# Mutating a nanobody against a Eubacteriales helix-turn-helix protein

The target is a helix-turn-helix domain-containing protein from Eubacteriales.

Target sequence, possibly a single domain: MSAHELVKRIRLSLGLSQMAFAQQMHVSFSTISRWENGHAQPNRLAIITLIDLCQKEQTCLELLPDLQVLSGNKSILS

Starting nanobody, numbered sequentially along the chain: QVKLEESGGGLVQAGGSLRLSCAASERLDDDSATAWFRQAPGAEREFVAVIRQSDGKTYYADSVKGRFTISRDNAKVTVYLQMNNLKREDTAVYFCAVKEFISGGGPYRLYIYWGQGTQVTVSS

Backbone model:
Amino acid sequence: MSAHELVKRIRLSLGLSQMAFAQQMHVSFSTISRWENGHAQPNRLAIITLIDLCQKEQTCLELLPDLQVLSGNKSILS
Amino acid sequence: QVKLEESGGGLVQAGGSLRLSCAASERLDDDSATAWFRQAPGAEREFVAVIRQSDGKTYYADSVKGRFTISRDNAKVTVYLQMNNLKREDTAVYFCAVKEFISGGGPYRLYIYWGQGTQVTVSS
Repeated sequence: MSAHELVKRIRLSLGLSQMAFAQQMHVSFSTISRWENGHAQPNRLAIITLIDLCQKEQTCLELLPDLQVLSGNKSILS
Repeated sequence: QVKLEESGGGLVQAGGSLRLSCAASERLDDDSATAWFRQAPGAEREFVAVIRQSDGKTYYADSVKGRFTISRDNAKVTVYLQMNNLKREDTAVYFCAVKEFISGGGPYRLYIYWGQGTQVTVSS
């Protein structure tokens, strides 16, 4: 699954607007917008933050394998 | 609207096994995920396991890993939770939930459906 689809699915699963999601991710609204439309890629720290958020909220856990591949850390959560 | 019905709960001795079923009223979309959650008396609902419908990838809570197995049928109507080596701390009401992402022609939408739960009681 592409990075822009993963980011959008995580935000929707949390029930957050792009602005609220940006606040949780500690990035700008325009950064979230660019991630979700594919004009930018989340860096490794952002992907680790997404993994931590999914685990904390106990949601989007079906997406962890895809996030782990994007982080370059393939087997740590399987 | 997807309706979910859990079954297979009951009373079992510690070390025993049960198989829970989550039957959907219609075929589950390929772009869906089905999860099991549980809630013990006086506790918050906790995640147990999830399976992604498209490719069958799974994720398990640490407390059940190696003992529980989530699976799906070929008809994409039923998701199972095989629970082995049951412990007293596994006693809870077990709920299934289905999450669907739908993007057909309109805004990308998320739908979540919940079952009513089935009781699992593990005696010593």

Every structure and binding outcome here is predicted by computation, and none is measured.

## 1. A33R, K99R and Y111T

As a result of A33R, K99R and Y111T, predicted affinity falls sharply. In the parent, the starting nanobody, Ala33 of CDR1 rests against target Glu62, while Lys99 of CDR3 forms a salt bridge with that glutamate and a hydrogen bond to target Ser13. Tyr111 makes no steady contact. The arginines may crowd Glu62 despite their complementary charge, but the variant cannot be placed reliably enough to tell.

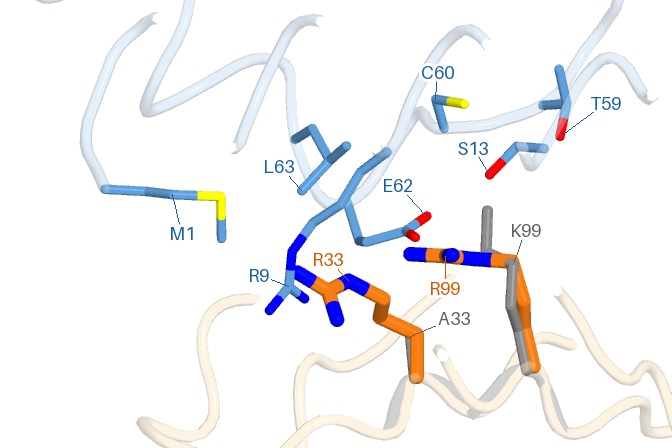
K99R and A33R on the parent's pose near target Ser13 and Glu62, with old side chains gray, new ones orange and target residues blue. Dashes in these pictures mark polar contacts in a single prediction; the text goes by what most predictions agree on, which may be fewer bonds.

## 2. R52E, K99P and Y108K

Should R52E, K99P and Y108K be adopted, the target is expected to be held far more weakly. The parent's Arg52, in CDR2, hydrogen-bonds to the backbone of target Glu62 and pairs with Asp66. Its Tyr108, in CDR3, lies against target Lys8, Arg9 and Leu12, hydrogen-bonding to Arg9. No dependable pose emerges, but on the old geometry Glu52 and Lys108 would each face like charges, and Pro99 could not replace lysine's salt bridge.

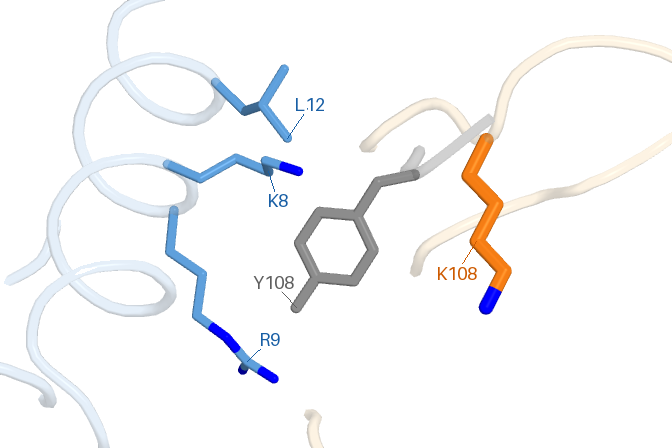
Y108K on the parent's pose, beside target Lys8, Arg9 and Leu12.

## 3. Y59S, F101Y and Y108M

Together, Y59S, F101Y and Y108M seem to diminish predicted affinity, and the pose becomes uncertain. The parent's Tyr59, in CDR2, covers target Leu61, Leu64 and Leu77, while Phe101 of CDR3 leans on target Arg9. Serine would leave those leucines exposed, and Met108 lacks the hydroxyl of the tyrosine that bonded to Arg9. Either could matter more than the modest change at 101.

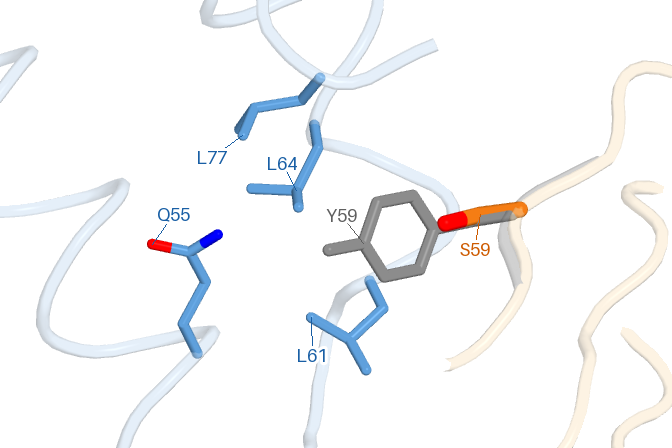
Y59S on the parent's pose, facing target Leu61, Leu64 and Leu77.

## 4. Y59W and K99F

Variant Y59W/K99F is predicted to be roughly affinity-preserving, and the parent stays. The nanobody docks differently, however. Trp59 leaves the target's leucines and only grazes Gln58, while Phe99 trades lysine's polar contacts for target Leu61, Leu64 and Pro65. A ring still covers this hydrophobic patch, which may explain the level result, but it now comes from another loop.

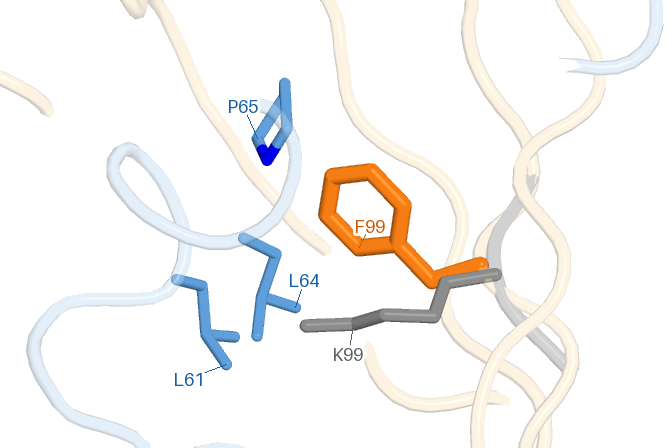
K99F with target Leu61, Leu64 and Pro65, the parent laid onto the new pose.

## 5. R52Y and Y108V

With R52Y and Y108V, modelled affinity will probably drop steeply. Tyrosine at binder position 52 cannot form a salt bridge with target Asp66, and valine at 108 has neither the reach nor the hydrogen bonding that tyrosine offers target Arg9. The prediction settles on no clear pose, so I cannot say which loss costs more.

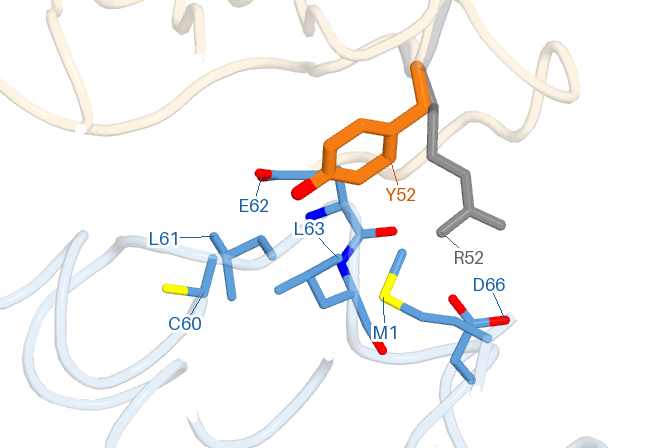
R52Y on the parent's pose, near target Glu62 and Asp66.

## 6. A33L and K99D

Variant A33L/K99D behaves in the model as a badly compromised binder, with no trustworthy placement. Both binder positions face target Glu62 in the parent. Leucine adds bulk where alanine already touches, and aspartate replaces the salt-bridging lysine with a short acid. Crowding and repulsion are both plausible in the parent's geometry, though this pair cannot separate them.

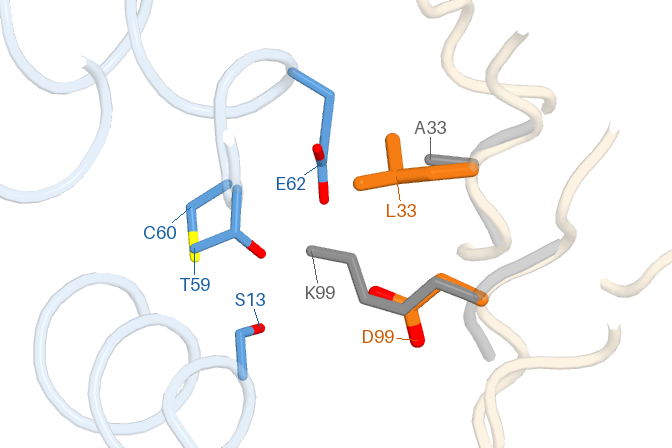
K99D and A33L on the parent's pose, near target Ser13, Cys60 and Glu62.

## 7. Y59I, K99H and F101D

As a result of Y59I, K99H and F101D, computed affinity decreases greatly. The binder's Ile59 keeps hydrophobic character but offers the target's leucines no flat ring, and His99, shorter and mostly neutral, is an unlikely substitute in the salt bridge to target Glu62. Asp101 could in principle pair with target Arg9, but there is no credible pose to show it doing so.

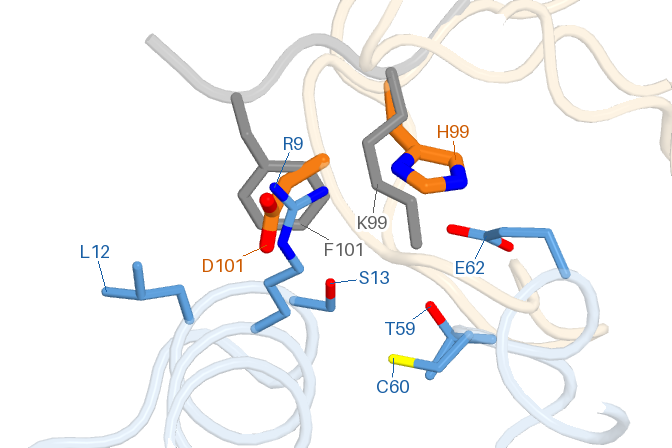
K99H and F101D on the parent's pose, near target Arg9, Ser13 and Glu62.

## 8. V50F and L110N

Should V50F and L110N be adopted, the predicted hold on the target becomes much weaker, and the docking is unresolved. The parent's Val50, in CDR2, fits against target Leu61 and Glu62, where phenylalanine may simply be too large. Its Leu110, in CDR3, touches target Ser13, and asparagine makes that contact surface more polar. Neither mutation is tested alone.

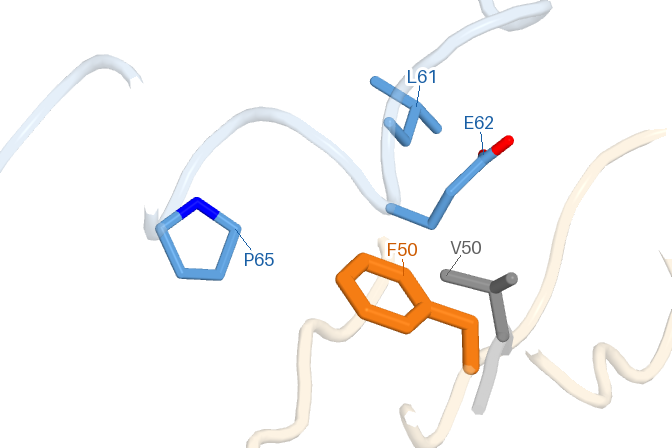
V50F beside target Leu61, Glu62 and Pro65.

## 9. R52N, Y59Q and F101Q

R52N, Y59Q and F101Q seem to diminish modelled affinity severely. Neutral amides replace the binder's charged partner for target Asp66, its ring over the leucines and its ring against Arg9. Amides hydrogen-bond well but supply neither charge nor a broad nonpolar face, which may be why no convincing complex forms.

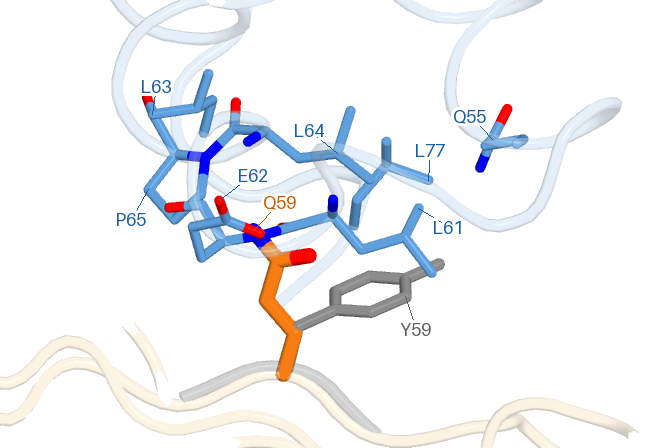
Y59Q on the parent's pose, near target Leu61, Leu64 and Leu77.

## 10. R52F and Y59L

Variant R52F/Y59L is predicted to be strongly affinity-lowering, and its position on the target is undetermined. Leucine at binder position 59 looks chemically reasonable opposite the target's leucines, although it is smaller than tyrosine. Phe52 can make neither arginine's hydrogen bond to the target's Glu62 backbone nor its salt bridge to Asp66. I suspect that loss, but Leu59 may contribute too.

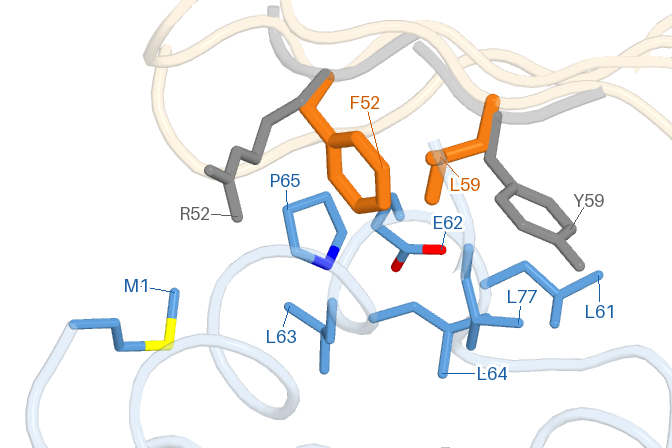
R52F and Y59L on the parent's pose, near target Leu61, Glu62 and Leu64.

## 11. V50P, Y59R and F101I

With V50P, Y59R and F101I, predicted affinity will probably decrease by a wide margin. Proline at binder position 50 removes a backbone NH and could distort the strand beside target Leu61. Arg59 brings charge to the leucine patch, and Ile101 removes a ring from target Arg9. These remain inferences from the parent, since the variant has no well-defined pose.

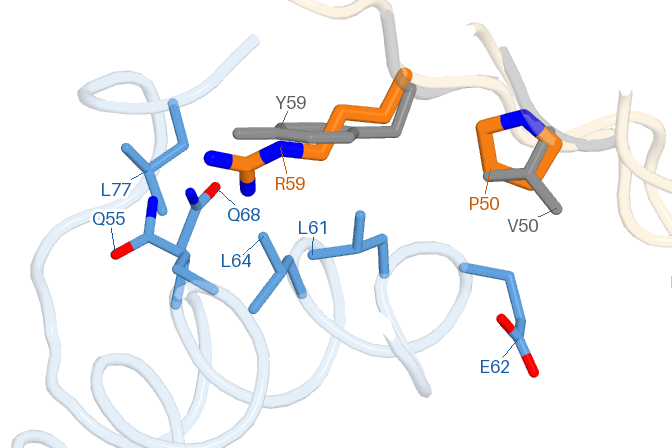
Y59R and V50P on the parent's pose, near target Leu61, Glu62 and Leu64.

## 12. Y59G and F101L

Variant Y59G/F101L behaves as a compromised binder in the prediction. The pose shifts, leaving the binder's Gly59 just brushing target Leu64, Pro65 and Gln68, and Leu101 against Glu62 instead of Arg9. In the framework, Phe37 gains target Gln58 and Leu61, and Phe47 swaps Gln58 for Gln55. The binder's Asp31 loses its salt bridge to target Arg9, and Val50 loses Glu62. The new contacts apparently do not repay these losses and the missing tyrosine ring.

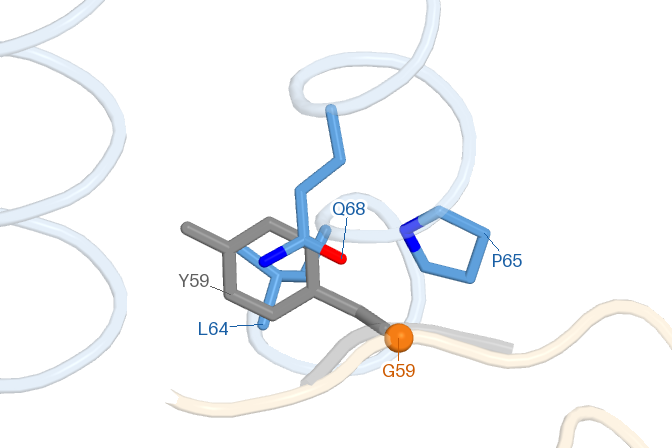
Y59G with target Leu64, Pro65 and Gln68, the parent laid onto the new pose.

## 13. D31H and A33V

As a result of D31H and A33V, both in CDR1, computed affinity decreases. His31 only skims target Arg9, where aspartate made a salt bridge. Val33 still touches target Glu62, but the binder's Arg52 loses its hydrogen bond to that residue's backbone, and Val50 loses target Leu61. The larger valine may be nudging CDR2 away, though the lost charge pair could also be responsible.

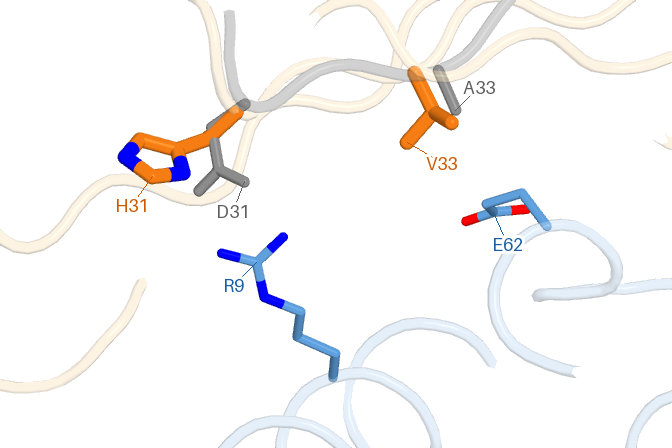
D31H and A33V with target Arg9 and Glu62.

## 14. K99E, S103R and G104S

Should K99E, S103R and G104S be adopted, the target is predicted to be held far more tightly, so this variant becomes the parent. The binder's Glu99 gives up lysine's bonds to target Ser13 and the Glu62 side chain. It instead hydrogen-bonds to the backbone of Cys60, Leu61 and Glu62, and nestles against Cys60 and Leu61. Here a target loop runs into a helix, and exposed backbone NH groups would suit a carboxylate, even with Glu62's like charge nearby. The shorter aspartate in variant 6 may have lacked the reach, or been undone by A33L.

The pose shifts, with the same framework gains and the same Asp31 and Val50 losses as in variant 12, so that movement alone is unlikely to explain the improvement. The binder's Tyr59 now lies across target Ile51, Leu64, Pro65 and Gln68. Glu99 is the likeliest contributor, since Arg103 and Ser104 make no steady target contact, but they could be reshaping CDR3.

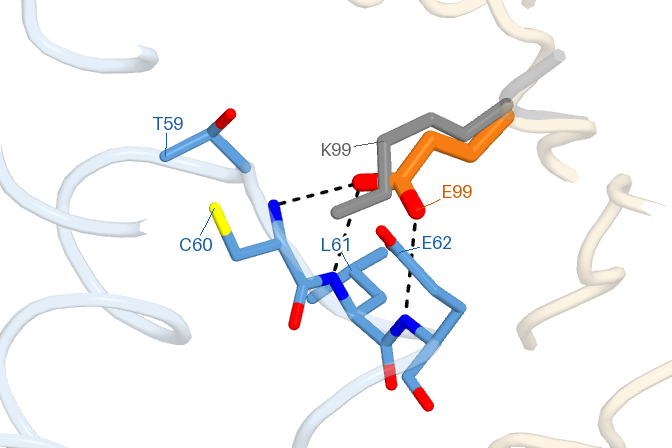
K99E with target Cys60, Leu61 and Glu62, the earlier parent laid onto the new pose.

## 15. Y59L and E99Q

Y59L and E99Q seem to diminish predicted affinity greatly. The binder's Leu59 keeps target Ile51, Leu64 and Gln68 but loses Pro65. Gln99 keeps the backbone bonds to target Cys60 and Leu61, loses the one to Glu62 along with the snug fit against Cys60, and bonds to Glu62's side chain instead. Target Leu61 gains the binder's Ala33 and loses Phe47. These changes look modest for so large a drop. A neutral amide may bind the backbone less well than a carboxylate, and the missing ring may add to the cost.

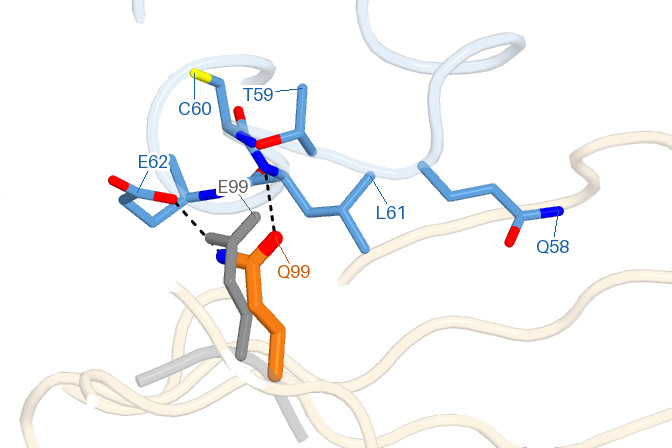
E99Q beside target Cys60, Leu61 and Glu62.

## 16. K57S and L110P

Variant K57S/L110P is computed to be affinity-enhancing and becomes the parent. Ser57, in CDR2, touches target Pro65 as lysine did. Where the binder's Leu110 sat against target Cys60, proline makes only glancing contact with Ser13, Thr59 and Cys60. Glu99 is no longer close to the like charge of target Glu62. That relief, or a stiffer CDR3, could help, but the contacts do not reveal which mutation is responsible.

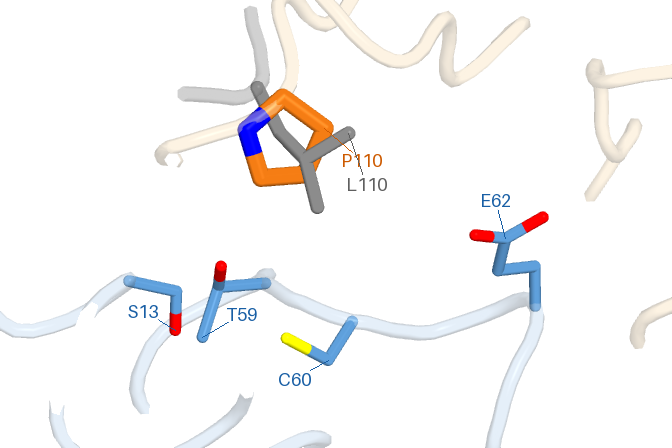
L110P near target Ser13, Thr59, Cys60 and Glu62.

## 17. R52Y, Y59N and F101V

With R52Y, Y59N and F101V, modelled affinity will probably plunge, and the pose is no longer reliable. The parent's Phe101 hardly reaches target Arg9 now, so valine has little direct contact to lose. The likelier causes are the removal of Arg52 from target Glu62 and Asp66, and a small polar Asn59 where tyrosine covered target Ile51, Leu64, Pro65 and Gln68.

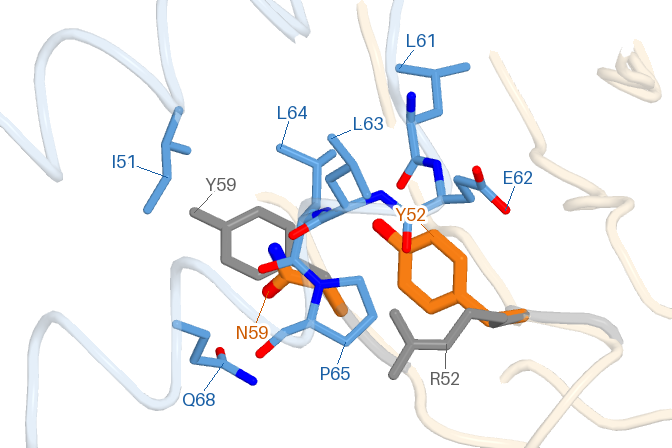
Y59N and R52Y on the parent's pose, near target Ile51, Glu62, Leu64 and Pro65.

## 18. Y59F and Y108L

Variant Y59F/Y108L behaves in the prediction about like the parent, which is retained. The binder's Phe59 touches the same target residues as tyrosine, suggesting that the ring matters and the hydroxyl is dispensable. Leu108 settles against target Leu12, where tyrosine only brushed Leu12 and Ser13, without an evident net benefit.

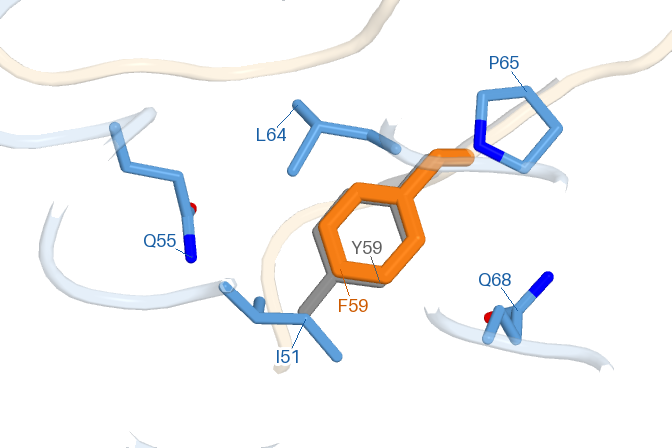
Y59F against target Ile51, Leu64, Pro65 and Gln68.

## 19. R52F, R109S and P110L

As a result of R52F, R109S and P110L, predicted affinity decreases sharply, with no stable docking solution. Phe52 again removes the binder's polar links to target Glu62 and Asp66. The parent's Arg109, in CDR3, lies against target Ser13 and hydrogen-bonds to the Glu57 backbone, a span serine is unlikely to cover. Leu110 restores a residue that worked in variant 14, making the arginines the stronger suspects.

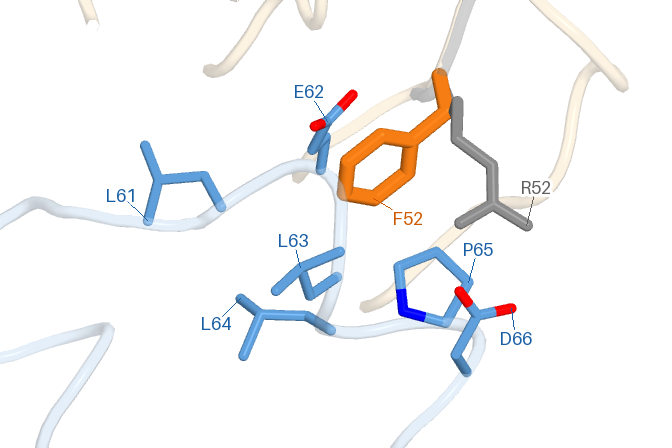
R52F on the parent's pose, near target Glu62, Pro65 and Asp66.

## What this target wants from a binder

The best design overall is variant 16, which carries K57S, K99E, S103R, G104S and L110P. It has a confidently modelled interface and is predicted to bind far better than the starting nanobody.

Final sequence: QVKLEESGGGLVQAGGSLRLSCAASERLDDDSATAWFRQAPGAEREFVAVIRQSDGSTYYADSVKGRFTISRDNAKVTVYLQMNNLKREDTAVYFCAVEEFIRSGGPYRPYIYWGQGTQVTVSS

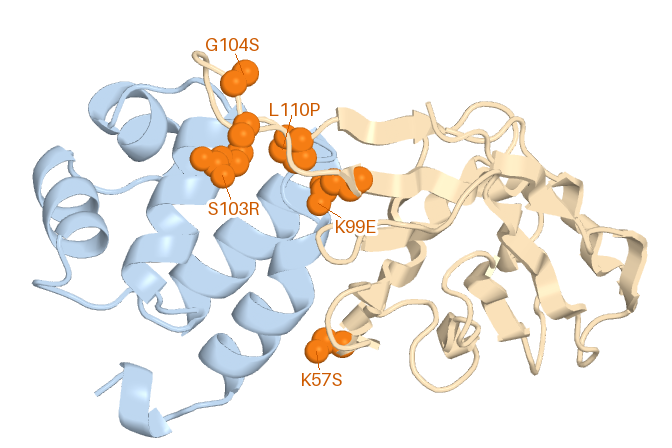
The final complex, with the target pale blue, the binder pale orange and the side chains that differ from the start as orange spheres.

The predictions favor a glutamate at binder position 99, reaching the target backbone from Cys60 to Glu62. They also favor arginine at 52, bonding to the target's Glu62 backbone and Asp66. Every variant that replaces this arginine fares much worse, although each carries other mutations.

Around these polar anchors, the models favor nonpolar cover. Binder position 59 suits tyrosine or phenylalanine over target Ile51, Leu64, Pro65 and Gln68. The binder's Phe37, Phe47 and Val50 surround target Leu61, while Phe37, Ile112 and Trp114 meet Gln58. At the edges, the binder's Arg109 bonds to the target's Glu57 backbone, and the backbone of Thr58 bonds to target Gln68. Serine at 57 and proline at 110 are favored as a pair, and position 108 appears to tolerate leucine in the final pose.

The predictions argue against removing Arg52, putting a nonaromatic residue at 59, or enlarging Ala33 or Val50, with the caution that all these changes came in combinations. They also caution against choosing by side-chain charge alone: the best design gives up the starting salt bridges to target Arg9 and Glu62 and grips the target's backbone instead.